Recognition of an anaerobic ribonucleoside-triphosphate reductase-activating protein by a minibinder

The surface covered by the binder consisted largely of loops and neighbouring strands, with aromatic and aliphatic side chains set among charged ones. It belonged to the anaerobic ribonucleoside-triphosphate reductase-activating protein from Bacillota, and the binder was an 84-residue miniprotein.

Target sequence: MNYAQIRKYDIANGPGIRSSIFVTGCKNNCPGCFNKEYQDFDFGNKWTEKETREIIEYLKDPEIEGLTLLGGEPMEHPVELREILLKIKKEVQKNIWVYSGFTYEIILKDENKFNLLKECDFLVDGLFNESLKDLKLRFRGSSNQRIIDIKKSLKENKVVLWDQTVKNNFH

Starting binder: MKLTDEELLKQLKETKEILEAYDPKEVIEILLRLQDGENAIVLEGGFAYIKSPEGSPSNPVMPVEDLLEIINKLIRKVKREIAK

The predicted pose of the binder on its target:
Amino acid sequence: MNYAQIRKYDIANGPGIRSSIFVTGCKNNCPGCFNKEYQDFDFGNKWTEKETREIIEYLKDPEIEGLTLLGGEPMEHPVELREILLKIKKEVQKNIWVYSGFTYEIILKDENKFNLLKECDFLVDGLFNESLKDLKLRFRGSSNQRIIDIKKSLKENKVVLWDQTVKNNFH
Amino acid sequence: MKLTDEELLKQLKETKEILEAYDPKEVIEILLRLQDGENAIVLEGGFAYIKSPEGSPSNPVMPVEDLLEIINKLIRKVKREIAK
């Protein structure tokens, strides 16, 4: 798996201060994509144990609220990312946000994508759509995208959206 | 190019001063470079609209007070890193 960047302090892609992993590779060629270079699976650097240790060290900082997975398409690397998340979760217990162009419903139908999804807490699903662009949306680019509470959605067997008016504890 | 911790601290303190003096009747643009990324922040009507110029699919919106809290947390963190 390759990645474009790691951000130690990300205030743009989820609540609070987060660390972020921008993976590369996406089979979709969506118009208006902010990260066109990140669609190339060969772009960036190879992920190694060094990067995993770096993320763990960042997430040990009490000021960093959680981890965000984005970039190209995280769901193009479901087995590798899940293995990385399991290593991280052995040492730190912080919330994990994942962005995907695949919808929740499509992810559930793919065993490997579903196994990655189960390791995350919140999913921002749906492709960016320029005609539905809305600059006032929190943590989304267009109104067709959803912020899904993964654990509640799996428990209730239906899509449960993130409740922005109540802070959730992830213990 | 990455900022040094001292350069980052200076930028964070400048941003803090702007946020503390902010009049909701004004529209202000701030450029804040956090490590490997630059954020364009527009203050308008008591809200901060945060746009990453590269690598971000989202445009976070928050009350200016919430952004000020984030900036204060970053200042404390960077001060600890410098003290080492």
């Amino acid at each position: 798996m390759n990645y474009a960047q790691i951000r130690k302090y990300d205030i743009a892609n989820g609540p609070g201060i987060r660390s972020s992993i921008f993976v590369t590779g996406c089979k979709n060629n969506c118009p208006g994509c902010f990260n066109k270079e990140y669609q190339d699976f060969d772009f960036g650097n190879k992920w190694t144990e060094k990067e995993t240790r770096e993320i763990i060290e960042y997430l040990k900082d009490p000021e960093i609220e959680g981890l965000t997975l984005l970039g190209g398409e995280p769901m193009e690397h479901p087995v590798e990312l899940r293995e990385i998340l399991l290593k991280i979760k052995k040492e730190v217990q912080k919330n994990i946000w994942v962005y995907s162009g695949f919808t929740y419903e499509i992810i559930l139908k793919d065993e490997n994508k579903f196994n990655l999804l189960k390791e995350c807490d919140f999913l921002v699903d749906g492709l960016f759509n320029e005609s539905l662009k809305d600059l006032k949306l929190r943590f989304r680019g267009s109104s067709n995208q959803r912020i899904i509470d993964i654990k509640k959605s799996l428990k209730e067997n239906k899509v449960v959206l993130w409740d922005q008016t109540v802070k959730n504890n992830f213990h | 190019m990455k900022l040094t911790d001292e350069e980052l601290l200076k930028q964070l303190k400048e941003t803090k001063e702007i946020l503390e003096a902010y009049d909701p009747k004004e529209v202000i643009e701030i450029l804040l470079r956090l490590q490997d990324g630059e954020n364009a922040i527009v203050l308008e009507g008591g809200f901060a609209y945060i746009k990453s110029p590269e690598g971000s699919p989202s445009n976070p919106v928050m009350p200016v007070e919430d952004l000020l809290e984030i900036i204060n947390k970053l200042i404390r963190k960077v001060k600890r890193e410098i003290a080492k």

All structures were computer models, and the effects on binding were predicted from them rather than measured. Each design was made from, and compared with, the best binder so far, called the reference.

Design 1. K73I shortened and neutralized a lysine in the binder's second helix that lay against target Ile17 and Glu63. The predicted interaction with the target suffered, and the starting binder remained the reference. The variant could not be placed reliably. A β-branched isoleucine may have lacked the reach of lysine, as well as a charge suited to the nearby glutamate.

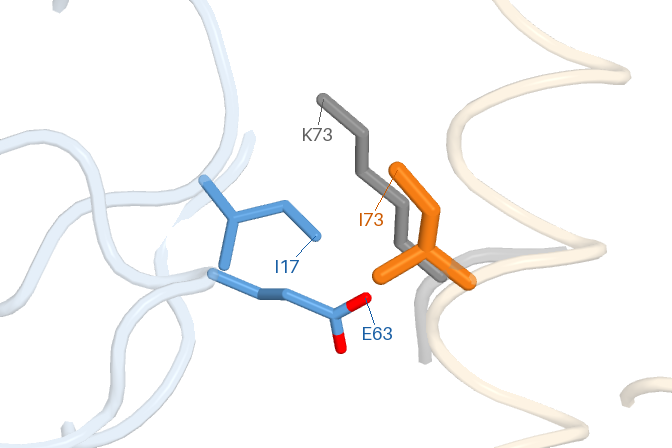
K73I beside Ile17 and Glu63, with the old side chain gray, the new one orange and these target residues blue. Here and below, any dashes link polar atoms that lie close in one sampled model; the description keeps to bonds found in a majority of the models.

Design 2. N59A/R76H changed Asn59 in the binder's fourth strand, which grazed target Leu135, Leu137, Phe139 and Arg140, and Arg76 in its second helix, which formed a salt bridge with target Glu63. Relative to the reference, predicted binding was essentially unchanged, and neither mutation was kept. Ala59 stayed marginal and His76 found no lasting partner, suggesting that the salt bridge was dispensable.

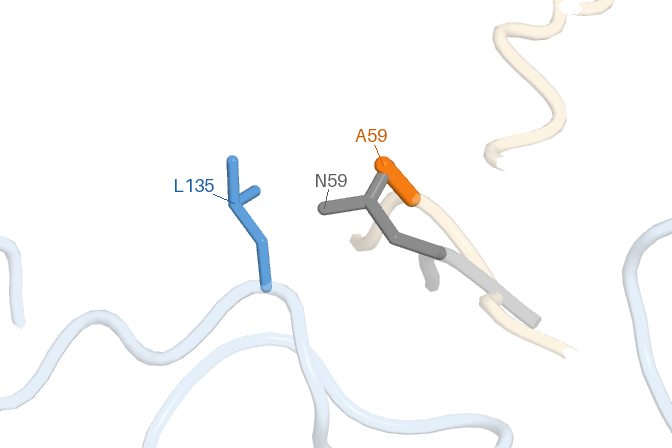
N59A beside target Leu135.

Design 3. P57Y replaced a binder loop proline that rested on target Leu70 and Tyr99 and shared a backbone hydrogen bond with Gly141. The variant was expected to grip about as tightly as the reference and was set aside. Tyr57 leaned on target Phe34 instead, while binder Ser58 exchanged target Arg140 for Tyr99. The new packing may have offset the losses.

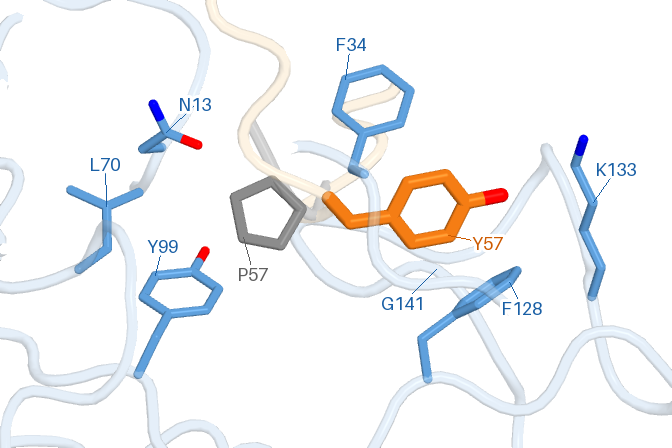
P57Y among target Phe34, Leu70, Tyr99 and Gly141.

Design 4. S56N/P60F/R76K altered the binder's loop Ser56, hydrogen-bonded to target Asn13; its fourth-strand Pro60, against target Ala12 and Phe139; and Arg76, paired with target Glu63. The modelled interaction was little affected, and the reference stood. Phe60 kept the proline's partners and added Asn13, while binder Pro57 moved from target Leu70 and Tyr99 to Phe128. The hydrogen bond and salt bridge disappeared, so they were probably minor or compensated.

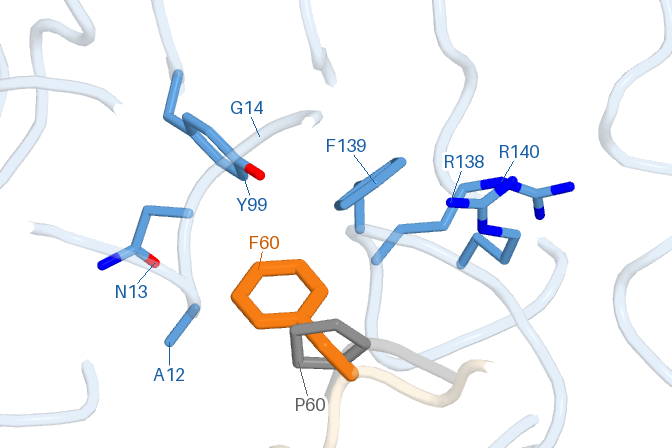
P60F with target Ala12, Asn13 and Phe139.

Design 5. L74I moved the branch point of a leucine in the binder's second helix, seated against target Tyr9 and Ile17. Predicted binding deteriorated relative to the reference, and the mutation was dropped. No dependable binding geometry emerged. Since both side chains are hydrophobic and equal in size, shape or helix preference probably mattered.

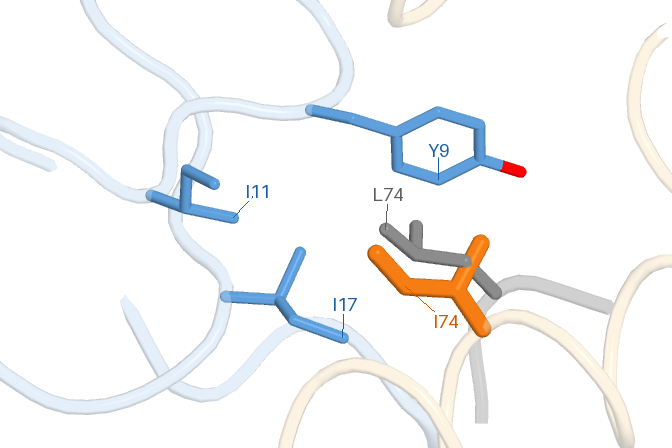
L74I with target Tyr9, Ile11 and Ile17.

Design 6. L34I made the same exchange in a binder loop, where the leucine touched target Ile11. The binder was predicted to hold about as tightly as the reference, which was retained. Ile34 reached target Tyr9 as well as Ile11, and binder Gln35 gained a hydrogen bond to the backbone of target Lys8. The loop apparently accommodated branching, though the added contacts brought no evident benefit.

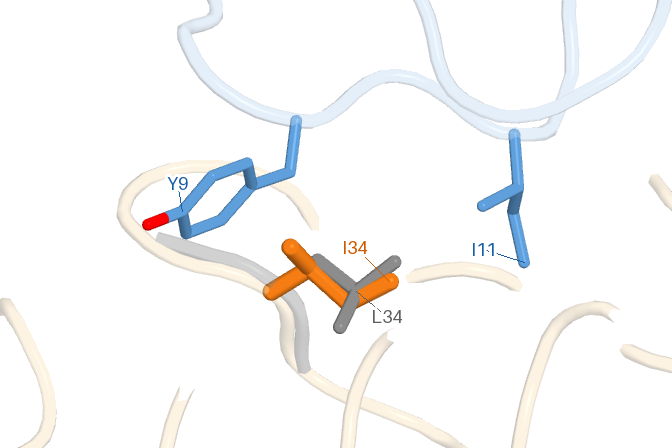
L34I with target Tyr9 and Ile11.

Design 7. D36N removed the charge from a binder loop aspartate that only brushed target Gln5 and Ile6. The computed interaction was essentially unaffected, and the mutation was not kept. Asn36 settled against target Arg7, but charge at this peripheral position seemed to matter little.

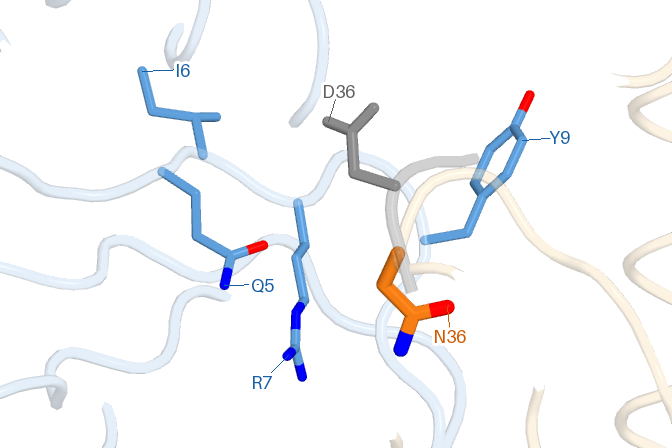
D36N near target Gln5, Ile6 and Arg7.

Design 8. S56L/I70Y replaced binder Ser56, the partner of target Asn13, and Ile70, which met target Ile17 from the second helix. Against the reference, predicted binding declined, and both mutations were discarded. The complex could not be modelled with confidence. Design 4 had tolerated losing the serine, so crowding by Tyr70 was a plausible cause, although Leu56 could not be excluded.

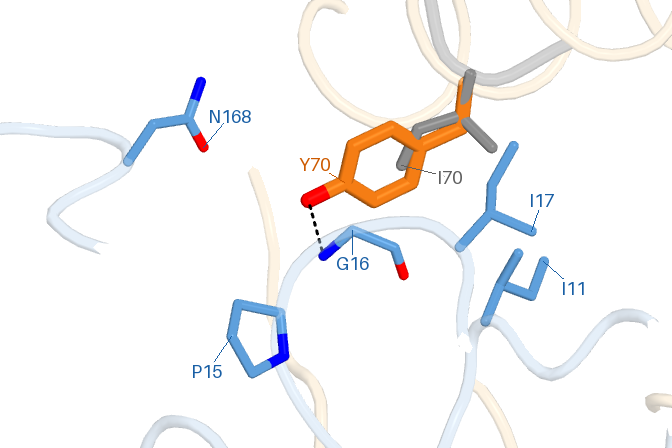
I70Y near target Ile11, Pro15 and Ile17.

Design 9. P60T/K77S changed binder Pro60, against target Ala12 and Phe139, and second-helix Lys77, which touched target Tyr9 and formed a salt bridge with Asp61 but lay close to the like charge of target Lys8. The binder was predicted to grip far more tightly and became the reference. Ser77 hydrogen-bonded to Tyr9 and Asp61 and touched target Glu63. Thr60 retained Phe139, binder Asn59 gained a backbone hydrogen bond to that residue, and binder Leu8 reached Tyr9. Serine plausibly relieved repulsion, while removing proline may have let the strand pair better; their shares were not separated.

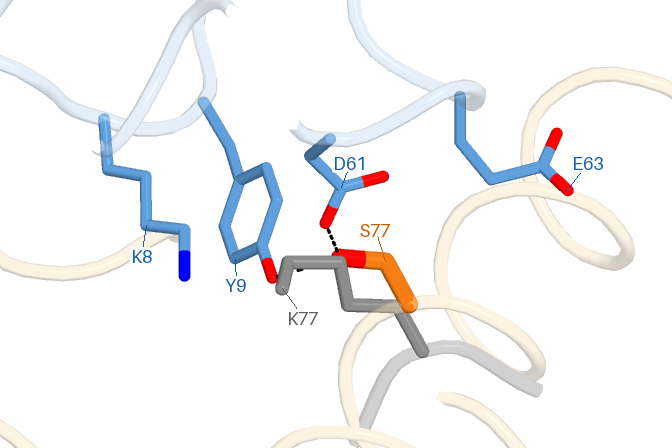
K77S among target Lys8, Tyr9, Asp61 and Glu63.

Design 10. S58N lengthened a serine in the binder's fourth strand that hydrogen-bonded to target Asn13 and the Ala12 backbone and lay against Tyr99, Phe139 and Arg140. The predicted interaction benefited, making this the new reference. Asn58 kept the packing and the Asn13 bond but traded the Ala12 backbone for that of target Gly141. Binder Gln35 and Pro53 also gained contacts with target Arg7. The longer amide probably bridged the target loops better than a hydroxyl could.

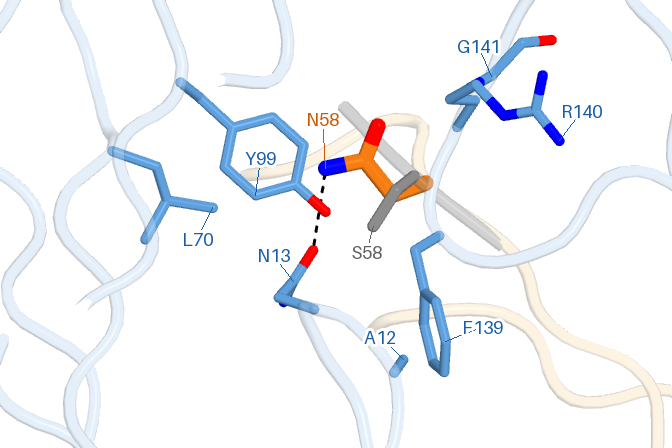
S58N among target Asn13, Tyr99, Phe139, Arg140 and Gly141.

Design 11. E54S/G55K/V78W altered the binder's third-strand Glu54, whose backbone bonded to target Gln5 and Arg7; loop Gly55, which skimmed the target around Asn35 and Tyr38; and second-helix Val78, against target Tyr9. Modelled binding deteriorated, and the reference stood. Lys55 engaged Asn35 and Tyr38 and formed a salt bridge with target Glu37, and Trp78 still met Tyr9. However, Ser54 lost Gln5, binder Gln35 and Ser52 lost contacts with Arg7, and binder Leu8 left Tyr9. Added bulk may have displaced more useful contacts than it supplied.

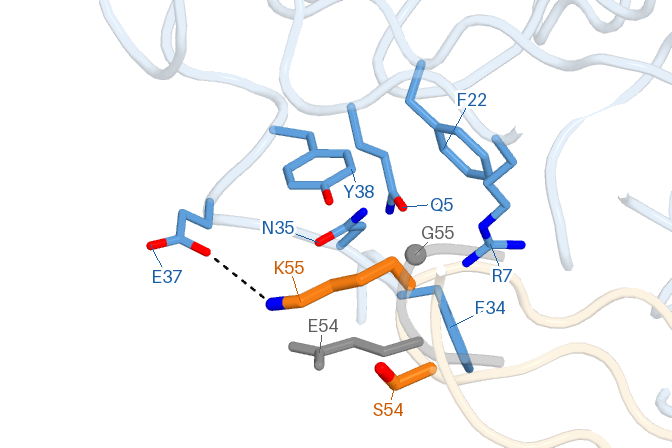
G55K and E54S with target Gln5, Arg7, Asn35, Glu37 and Tyr38.

Design 12. Q35D/Y49M changed the binder's loop Gln35, which touched target Arg7 and Lys8 and bonded to the latter's backbone, and third-strand Tyr49, against target Lys136. The expected grip was about that of the reference, which stayed. Asp35 added a bond to the backbone of target Tyr9, and binder Asn59 to those of target Asp134 and Arg140, whereas Met49 scarcely reached Lys136. Gains and losses may have cancelled.

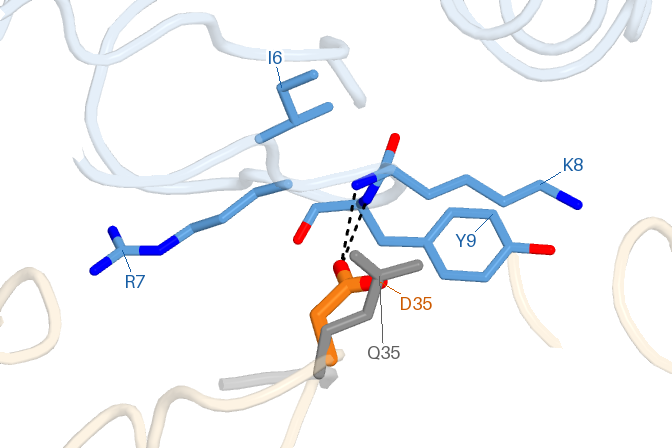
Q35D beside target Arg7, Lys8 and Tyr9.

Design 13. L34Y/S52D/P53I replaced binder Leu34, against target Tyr9 and Ile11, together with third-strand Ser52, hydrogen-bonded to target Arg7 and Asn13, and its neighbour Pro53, which touched Arg7 and bonded to it through the backbone. The computed interaction benefited, and all three mutations entered the reference. Asp52 formed a salt bridge with Arg7 and kept Asn13, Tyr34 retained only Tyr9, and Ile53 made little contact. Binder Asn59 gained bonds to the backbone of target Asp134 and Leu135. The ion pair may have outweighed repulsion from nearby target Asp10, but no mutation was tested alone.

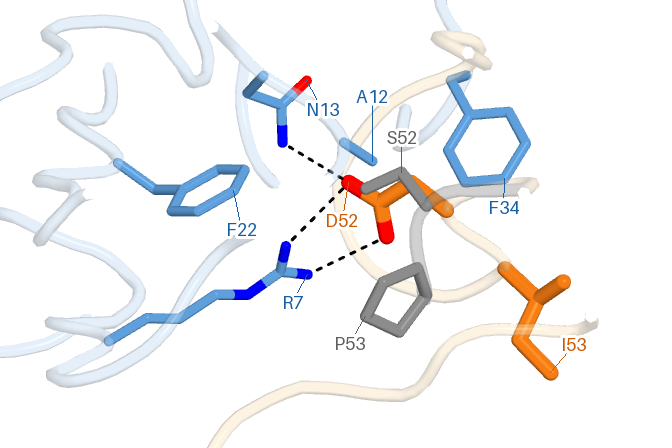
S52D and P53I with target Arg7, Asn13 and Phe34.

Design 14. N59K replaced binder Asn59, which by now hydrogen-bonded to the backbone of target Asp134, Leu135, Leu137 and Arg140 and paired its own backbone with Phe139 and Arg140. Predicted binding remained level with the reference, and the asparagine was retained. Lys59 preserved only the Asp134 bond and the backbone pairing, suggesting that the main chain mattered more here than the side chain.

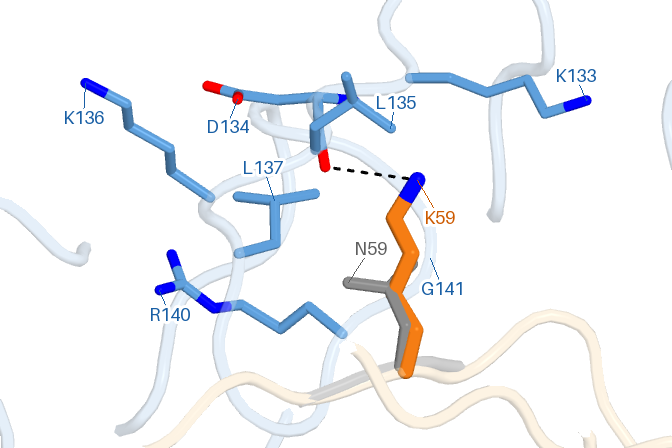
N59K along target Asp134, Leu135, Leu137 and Arg140.

Design 15. N39F/P57H/T60V changed the binder's second-strand Asn39, at the fringe of target Ile11 and Ala12; Pro57, now against target Phe34 and Phe128; and Thr60, against target Phe139. The variant was predicted to grip more loosely than the reference and was dropped. Phe39 covered target Asp10, Ile11 and Ala12, His57 bonded to the backbone of target Gly32 and Phe34, and Val60 added Ala12. Yet binder Asn58 lost its bond to target Gly141, and Asn59 those to target Asp134 and Leu135. Together the mutations may have unseated the fourth strand.

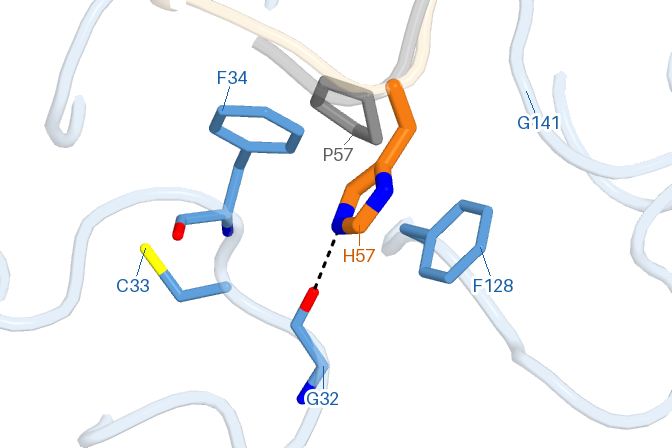
P57H with target Gly32, Phe34 and Phe128.

Design 16. Y34T/S56G trimmed binder Tyr34, against target Tyr9, and Ser56, bonded to target Asn13. The predicted interaction suffered, and neither mutation was kept. Both new residues made only glancing contact, and binder Asn58 again lost target Gly141. Given the tolerance at position 56 in design 4, reduced packing against Tyr9 seemed the likelier cause.

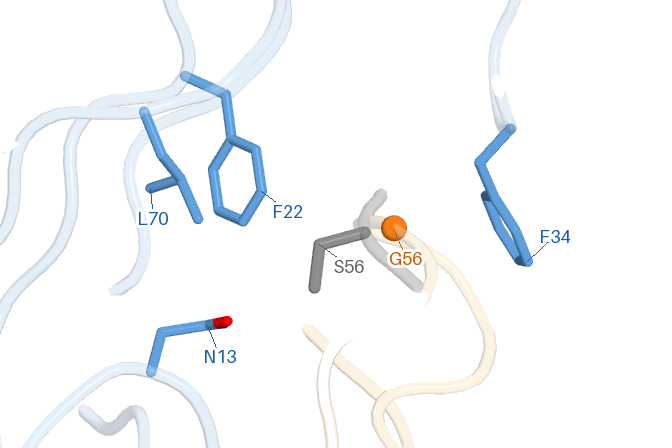
S56G near target Asn13 and Phe34.

Design 17. S56G/N59V/R80K combined the same glycine with changes to binder Asn59, bonded along the target backbone, and second-helix Arg80, which formed salt bridges with target Asp61 and Glu63 and touched Pro62. Relative to the reference, computed binding was about the same, and nothing was carried forward. Val59 kept the backbone pairing, while Gly56 and Lys80 hardly met the target. The lost polar contacts appeared dispensable, which further implicated Y34T in design 16.

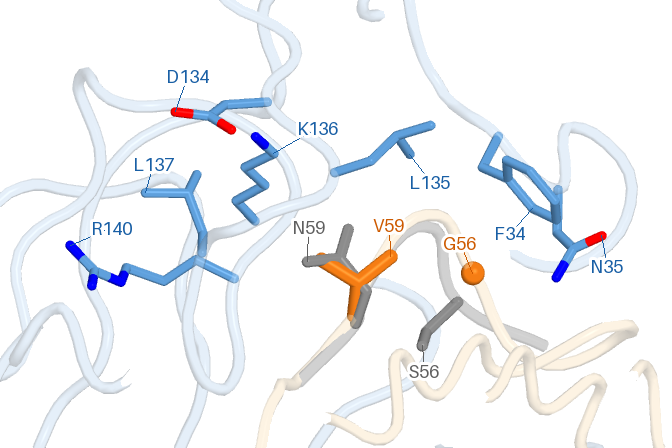
N59V and S56G with target Phe34, Asn35, Leu135, Leu137 and Arg140.

Design 13 ranked best overall. It carried L34Y/S52D/P53I/S58N/P60T/K77S, had a confidently modelled interface, and was predicted to bind far better than the starting binder.

Final binder: MKLTDEELLKQLKETKEILEAYDPKEVIEILLRYQDGENAIVLEGGFAYIKDIEGSPNNTVMPVEDLLEIINKLIRSVKREIAK

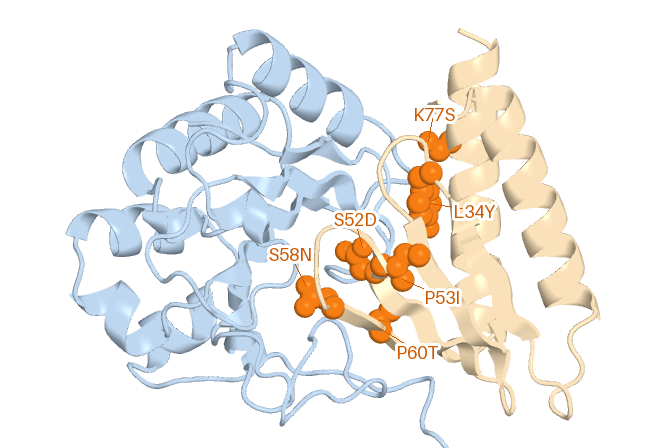
The final complex, with the target pale blue, the binder pale orange and side chains that differ from the start as orange spheres.

The predictions favored a binder whose second helix fitted target Tyr9 and Ile17 closely, with Leu74, Lys73 and probably Ile70 preserved. They also favored Asn58 in the fourth strand, linking target Asn13 and Gly141. On the evidence of combined mutations, they preferred a small polar residue at binder position 77 near target Lys8, threonine at 60 against target Phe139, aspartate at 52 facing target Arg7, and a substantial hydrophobic or aromatic side chain at 34. Binder position 59 accepted varied side chains with its backbone pairing intact, and the salt bridges from 76 and 80 seemed optional. The changes to avoid were isoleucine at 73 or 74 and, less certainly, tyrosine at 70, a small residue at 34, and bulk that gained peripheral contacts while disturbing those at target Arg7, Tyr9 or Gly141.